Designing a nanobody against a Panacea domain-containing protein

The target is a Panacea domain-containing protein from Synergistales, possibly a single domain of it: MASVLDVAKYILEKCGPLSAMKLQKLVYYSQAWSLVWDDEPLFDEEIEAWANGPVVRQLYEVHKGKFKVDSDMIDGRSDVLTKDQRETIDAVCEFYSKKNAKSSAT

The starting nanobody, numbered sequentially along its chain: QVQLQESGGGLVQAGGSLRLSCAASGNTFSDSVFGWYRQAPGKERELVAGILGAGLTKYADSVKGRFTISRDNAKNTVYLQMNSLKPEDTAVYYCAVVSLGGGLPSTLYRYWGQGTQVTVSS

The two are predicted to dock like this:
Amino acid sequence: MASVLDVAKYILEKCGPLSAMKLQKLVYYSQAWSLVWDDEPLFDEEIEAWANGPVVRQLYEVHKGKFKVDSDMIDGRSDVLTKDQRETIDAVCEFYSKKNAKSSAT
Amino acid sequence: QVQLQESGGGLVQAGGSLRLSCAASGNTFSDSVFGWYRQAPGKERELVAGILGAGLTKYADSVKGRFTISRDNAKNTVYLQMNSLKPEDTAVYYCAVVSLGGGLPSTLYRYWGQGTQVTVSS
């Protein structure tokens, strides 16, 4: 079973540096998409409902007090993710990357 | 707590169309992930279509080009438009949502509806 840190590291390697809020949201989307499409979680850490959105506490402990997060800050291993897990995360990241670029064009 | 109610099932002739609705109530986020599943007699439940937020969709190969999943966030409702129906589409159709549980321990839950029967006659 991958950890949330493994997933977050992969997201940051794929997407580049992100705000802490966007990282937490992409982690949430990736987990939720995996449960629906693959019928399995990516990680076992719990997701909490905080005032500003879903948060995984173990990931928060890495980025607390910081606005931006890059892959060097994450003590995880993206190479433990399976092909199917990476495809799930890729779909989420690509969709939200394209959505942001489209919004910026206007 | 999230509650889901499916509607729109029924008996239809092959080649016909049906539109299923899934009304969600309770604490759902606008970015929740919904899925439509089906279970034919003697078979395992299978995913038919999924939608993340307002736009990322994915379909089982068996329904591509015939079924469309969509979401109306203002009504907190997810739809499955089923066109060109075949007898092999006969099943109980279930809506599911993945969301954080209100008032439960902090965990991500998949909530299921009660199901709606779709029967396609030849």
């Amino acid at each position: 079973m991958a950890s949330v840190l493994d997933v977050a590291k992969y997201i940051l390697e794929k997407c580049g540096p992100l705000s802490a809020m966007k990282l937490q949201k992409l982690v949430y989307y990736s987990q939720a998409w995996s449960l629906v499409w693959d019928d399995e979680p990516l990680f076992d850490e719990e997701i909490e409902a905080w005032a500003n959105g879903p948060v995984v506490r173990q990931l928060y402990e890495v980025h607390k007090g910081k606005f931006k997060v890059d892959s060097d800050m994450i003590d995880g291993r993206s190479d433990v993710l399976t092909k199917d897990q990476r495809e799930t995360i890729d779909a989420v990241c690509e969709f939200y990357s394209k959505k942001n670029a489209k919004s910026s064009a206007t | 707590q999230v509650q889901l109610q499916e509607s729109g099932g029924g008996l239809v002739q092959a080649g016909g169309s049906l539109r299923l609705s899934c009304a969600a109530s309770g604490n759902t986020f606008s970015d929740s992930v919904f899925g439509w599943y089906r279970q034919a007699p003697g078979k395992e439940r299978e995913l038919v279509a999924g939608i993340l937020g307002a736009g990322l969709t994915k379909y089982a190969d068996s329904v591509k080009g015939r079924f469309t999943i969509s979401r109306d966030n203002a009504k907190n409702t997810v739809y499955l438009q089923m066109n060109s129906l075949k007898p092999e589409d006969t099943a109980v159709y279930y809506c599911a949502v993945v969301s954080l549980g209100g008032g439960l321990p902090s965990t991500l839950y998949r909530y299921w509806g009660q199901g709606t029967q779709v029967t396609v006659s030849s």

All structures and binding effects here are computed rather than measured, and could be mistaken.

1. Which better describes the design with L56I in CDR2 and T107D in CDR3: a stronger binder than the starting nanobody, or a weaker one? Neither; it is predicted to bind equivalently. I56 keeps leucine's contacts with the target's W33 and F95 but loses A91 and V92. Where T107 only grazed the target's I47, D107 hydrogen-bonds to that residue's backbone, but it also lies against the like-charged E46. Gains and losses may cancel, and the start remains the incumbent.

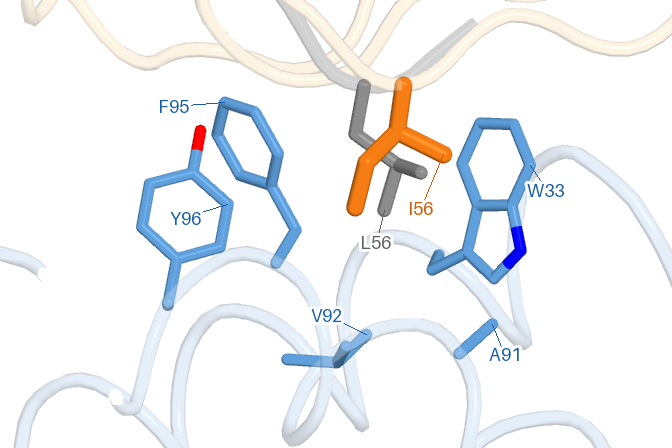
L56I near the target's W33, A91, V92 and F95, with the old side chain gray, the new one orange and target residues blue. In every panel, a dashed line is a polar contact in that particular model; some don't hold up in repeat predictions, and the text doesn't count them.

2. Do G55S in CDR2 and Y109R in CDR3 together strengthen, weaken or preserve binding? They strengthen it, by this prediction, and both are carried forward. The contacts do not show why. S55 brushes the target's F95 just as glycine did, and neither tyrosine nor arginine at 109 holds a steady contact in this comparison. Neither change can be credited alone.

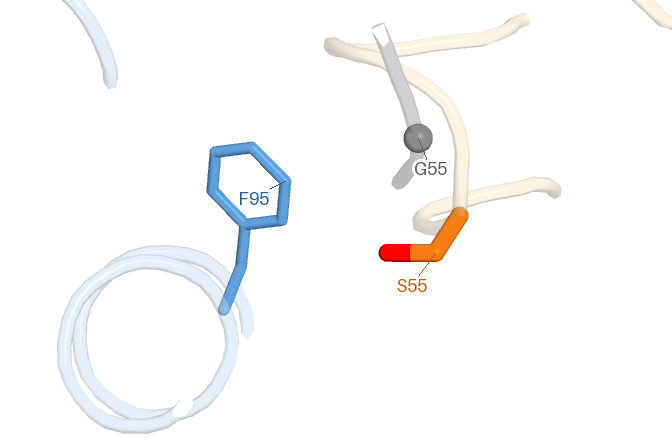
G55S beside the target's F95.

3. Does V33A, in CDR1, compromise binding? It doesn't; it is predicted to strengthen it, and this design becomes the incumbent. Valine lay against the target's helical residues A32, W33 and V36. Alanine keeps A32 and V36 and gives up the tryptophan, while the binder's T107 now rests on the target's E46. A smaller side chain may let the nanobody settle more comfortably against the helix.

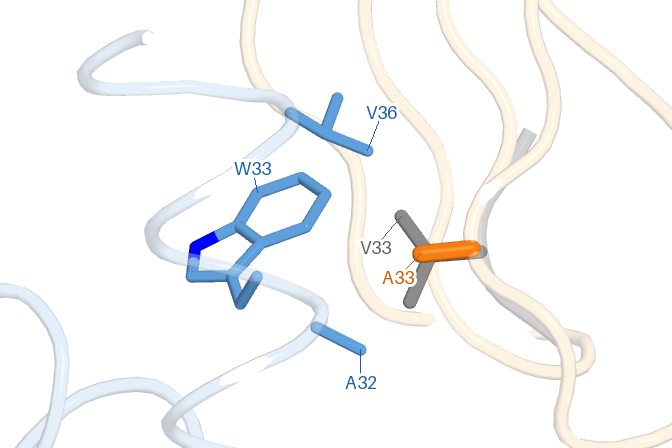
V33A facing the target's A32, W33 and V36.

4. Does the design with L108Y, in CDR3, lose affinity for the target? No, predicted affinity is preserved, and the incumbent stays. Leucine touched the target's Y28, Q31, L35 and I47. Tyrosine keeps Y28 and I47, trades the other two for E48, A49 and P54, and forms a backbone hydrogen bond with I47. The binder's Y37 and T107 gain contacts, but its V98 loses the target's V36 and its L100 loses I47. The ring seems to redistribute packing without improving it.

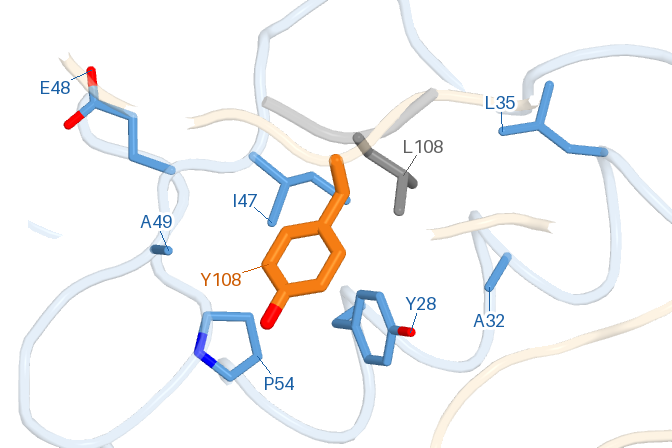
L108Y among the target's Y28, L35, I47, E48, A49 and P54.

5. Does K58L, in CDR2, bring about stronger binding than the incumbent's? No, predicted binding weakens, so lysine stays. Both side chains lie against the target's W33 and W37, so the contacts alone do not explain the loss. Lysine can lay its long chain along aromatic rings while keeping its charged tip near water, which a shorter, branched leucine may imitate poorly.

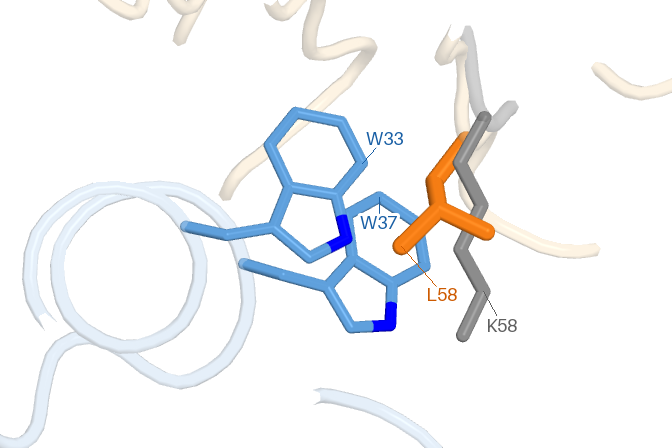
K58L against the target's W33 and W37.

6. Would a design with D31W in CDR1 and Y59W in CDR2 outcompete the incumbent? No, it is predicted to lose, and both changes are dropped. D31 formed salt bridges with the target's K25 and K99 and a hydrogen bond with Y29. W31 replaces these with packing on K25, Y28, Y29, G53 and P54 and a backbone hydrogen bond to Y28. Position 59 only skims the target's W37 either way. Removing an acid from between two lysines is a plausible cost, though the two changes cannot be separated.

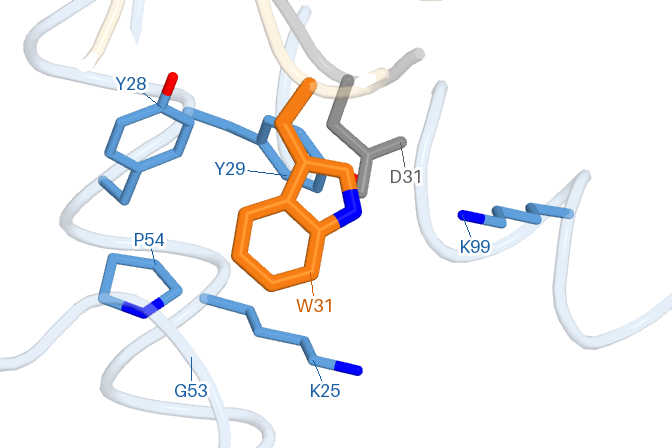
D31W near the target's K25, Y28, Y29, P54 and K99.

7. Is the design with L100F, in CDR3, a stronger binder than the incumbent or a weaker one? A stronger one, by prediction, and it takes over as the incumbent. Leucine covered the target's I47, E48 and A49; phenylalanine keeps these and also reaches Y28 and P54. The binder's framework R45 gains a salt bridge with the target's D39, although V98 loses the target's V36 and L108 loses Q31. A broad, nonpolar ring probably fills the space between the target's helix and strands more fully.

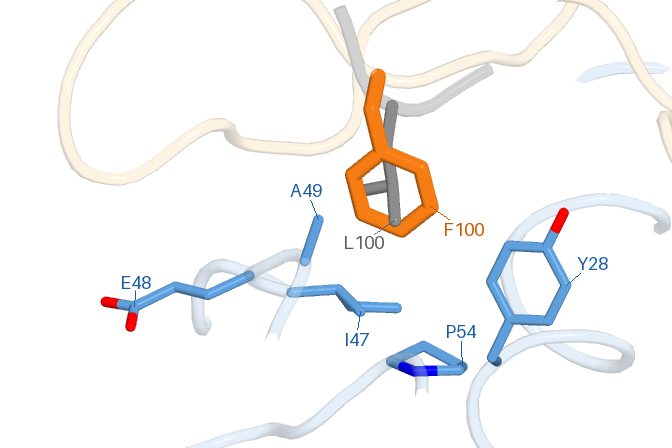
L100F among the target's Y28, I47, E48, A49 and P54.

8. What is the best estimate for T107A, in CDR3: does it strengthen, weaken or preserve binding? It weakens it, by this estimate, and threonine is kept. T107 only lightly touched the target's E46, I47 and E48, and alanine still grazes the first two. The larger differences lie elsewhere: the binder's R45 loses its salt bridge with the target's D39, and R109 loses one it makes in the incumbent with E46. A polar side chain at 107 may help position the loop, which would also fit the tolerance of aspartate in design 1.

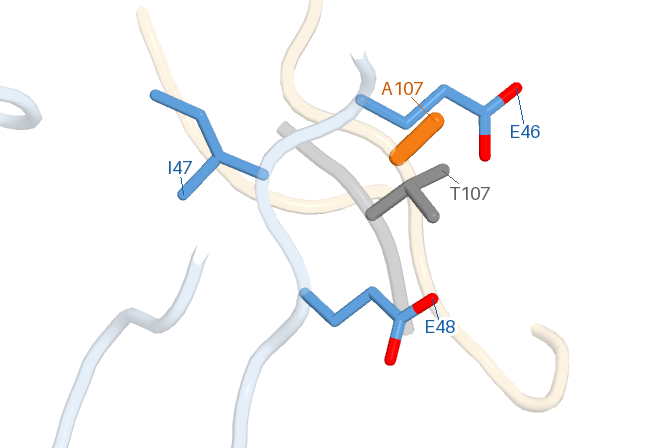
T107A beside the target's E46, I47 and E48.

9. Is binding compromised by S106G, in CDR3? No, it is predicted to stay intact, and the incumbent is unchanged. Serine and glycine make the same backbone-to-backbone hydrogen bond with the target's strand residue A49. That bond needs no side chain, which probably explains why the hydroxyl is dispensable.

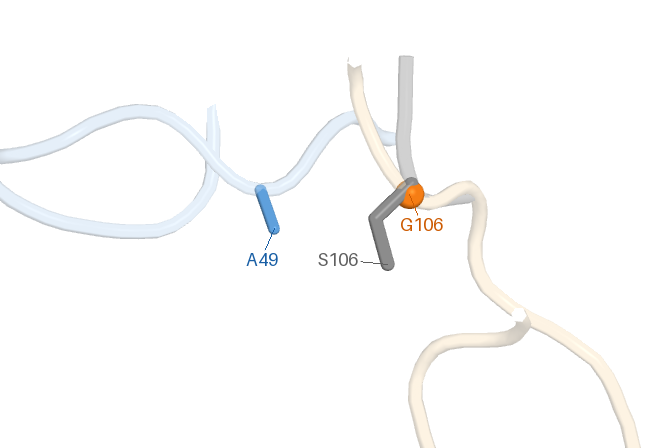
S106G next to the target's A49.

10. Does S32A, in CDR1, cost the nanobody affinity? No, computed affinity is preserved, and the change is not adopted. Either side chain makes only glancing contact with the target's Y28, so the hydroxyl appears to contribute little. The binder's neighboring D31 loses its salt bridge with the target's K25, without an evident penalty.

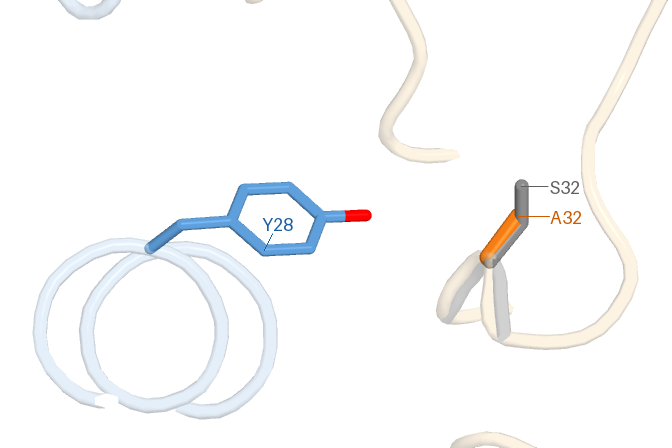
S32A near the target's Y28.

11. Do K58R in CDR2 and R110G in CDR3 yield stronger binding than the incumbent's? No, modelled binding weakens, and neither is kept. R58 lies on the target's W33 and W37 as lysine did. Glycine at 110, however, gives up arginine's hydrogen bond to the backbone of the target's L35 and its salt bridge with D39. The binder's R45 loses D39 too, while D31 gains a backbone hydrogen bond to the target's Y28. Leaving D39 without either arginine is the likelier cause, but K58R may contribute.

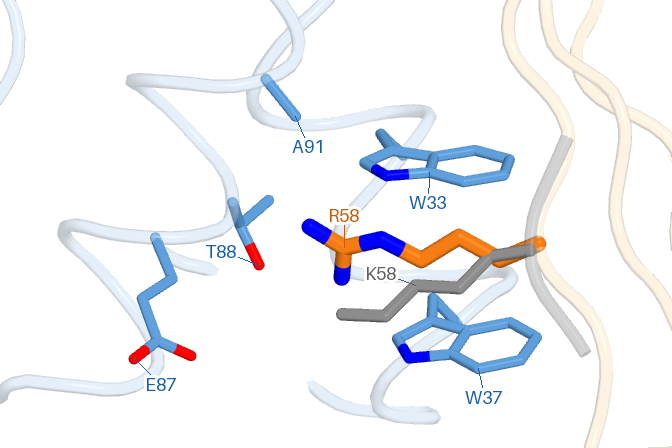
K58R with the target's W33, W37, E87, T88 and A91.

12. Would the design with F29S, in CDR1, outcompete the incumbent? Plausibly not; they are predicted to be evenly matched, so the incumbent stands. Neither residue has a lasting contact with the target, which may be why such a drop in size goes unnoticed at the interface.

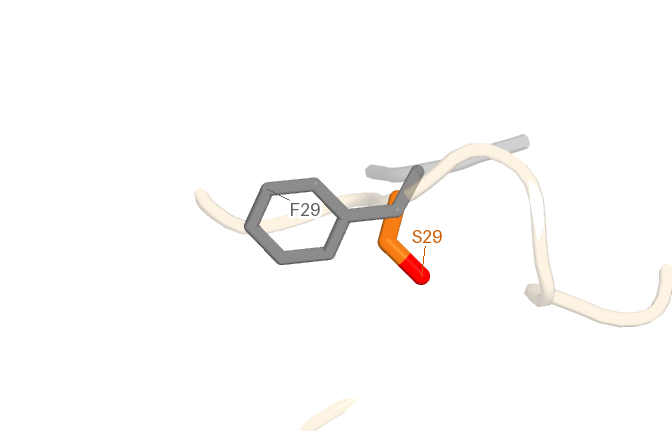
F29S, with no target residue near enough to be drawn.

13. With L52F in CDR2 and L108E in CDR3, is the nanobody a stronger binder than the incumbent or a weaker one? A far weaker one, by prediction, and both changes are discarded. L52 touched the target's Y29, W33 and F95, whereas F52 keeps only W33. L108 lay on the target's Y28 and I47 and shared a backbone hydrogen bond with I47; E108 holds no stable contact. The binder's L56, P105 and S106 also lose their links to the target's A91, E48 and A49, respectively. The ring may fit poorly at 52, and a charge probably suits the nonpolar site at 108 less than leucine or tyrosine does. Either or both could be responsible.

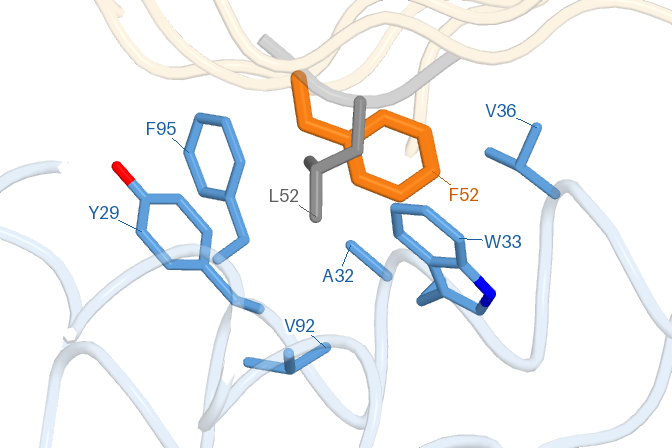
L52F among the target's Y29, A32, W33, V36, V92 and F95.

14. Do F29S and S32A, combined in CDR1, strengthen, weaken or preserve binding? They preserve it, by this estimate, as each did alone, and the incumbent remains. S29 now just reaches the target's Y28, and A32 of the binder brushes it as serine did. Both positions appear peripheral to the interface.

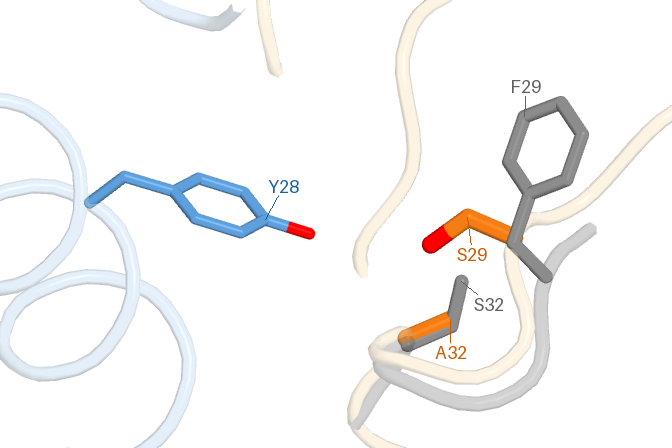
S32A and F29S near the target's Y28.

15. Does D31E, in CDR1, compromise binding? No, predicted binding is intact, though no better, so aspartate stays. Glutamate keeps the hydrogen bond and packing with the target's Y29, and its salt bridge goes to K99 instead of K25. With two target lysines nearby, the negative charge seems to matter more than the side chain's length.

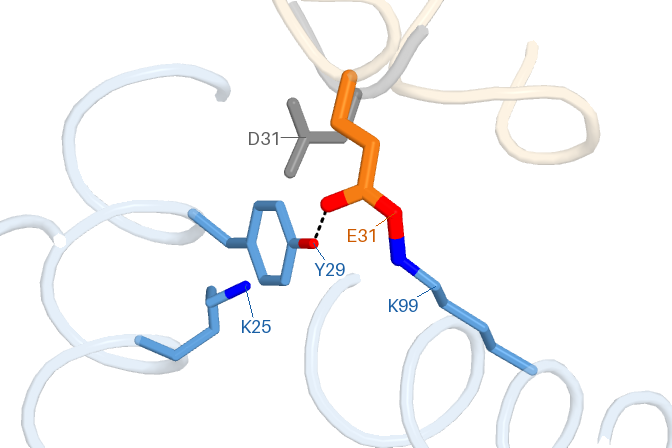
D31E with the target's K25, Y29 and K99.

16. Does the design with F100H, in CDR3, lose affinity? Yes, predicted affinity falls sharply, and phenylalanine stays. F100 covered the target's Y28, I47, E48, A49 and P54, but histidine holds none of them steadily. The loop's contacts shift: the binder's S106 moves its backbone hydrogen bond from the target's A49 to I47, L104 meets A49 and L108 meets Q31. The salt bridges from the binder's D31 and R45 also disappear. Since leucine served here and phenylalanine did better, the site probably needs nonpolar bulk, which histidine's smaller, polar ring does not supply.

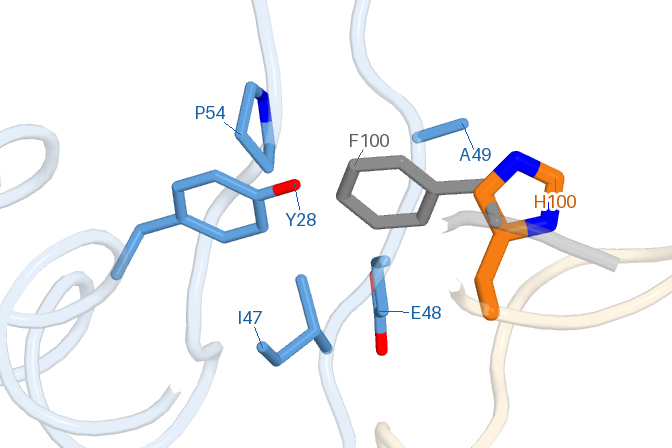
F100H with the target's Y28, I47, E48, A49 and P54.

The best design overall is design 7, which carries V33A, G55S, L100F and Y109R. It is predicted to bind far better than the start, and its interface is modelled with confidence.

Its sequence: QVQLQESGGGLVQAGGSLRLSCAASGNTFSDSAFGWYRQAPGKERELVAGILGASLTKYADSVKGRFTISRDNAKNTVYLQMNSLKPEDTAVYYCAVVSFGGGLPSTLRRYWGQGTQVTVSS

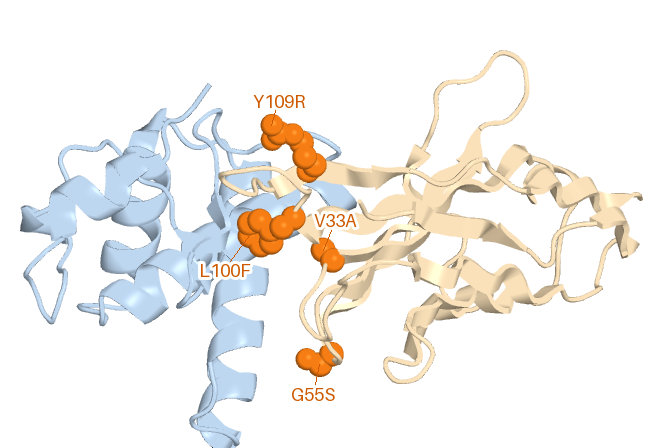
The whole final complex, with the target pale blue, the binder pale orange and the side chains that differ from the start as orange spheres.

Against this target, the predictions favor nonpolar packing flanked by complementary charges. In CDR3, they favor phenylalanine at 100 over the target's Y28, I47 to A49 and P54, with leucine or tyrosine at 108. Backbone hydrogen bonds from the binder's 106 and 108 to the target's A49 and I47 secure the loop, and threonine at 107 is preferred to alanine. Along the target's helices, the best design places a small alanine at 33, leucines at 47, 52 and 56, valine at 98, tyrosine at 37 and lysine at 58.

The favored charges are an acid at binder position 31, facing the target's K25 and K99, and arginines at 45, 109 and 110, facing its D39 and E46. The binder's 29, 32 and 106 tolerate smaller side chains. The predictions argue against histidine at 100 and leucine at 58. Less certainly, because each came with a second change, they also discourage tryptophan at 31, phenylalanine at 52, glutamate at 108 and glycine at 110.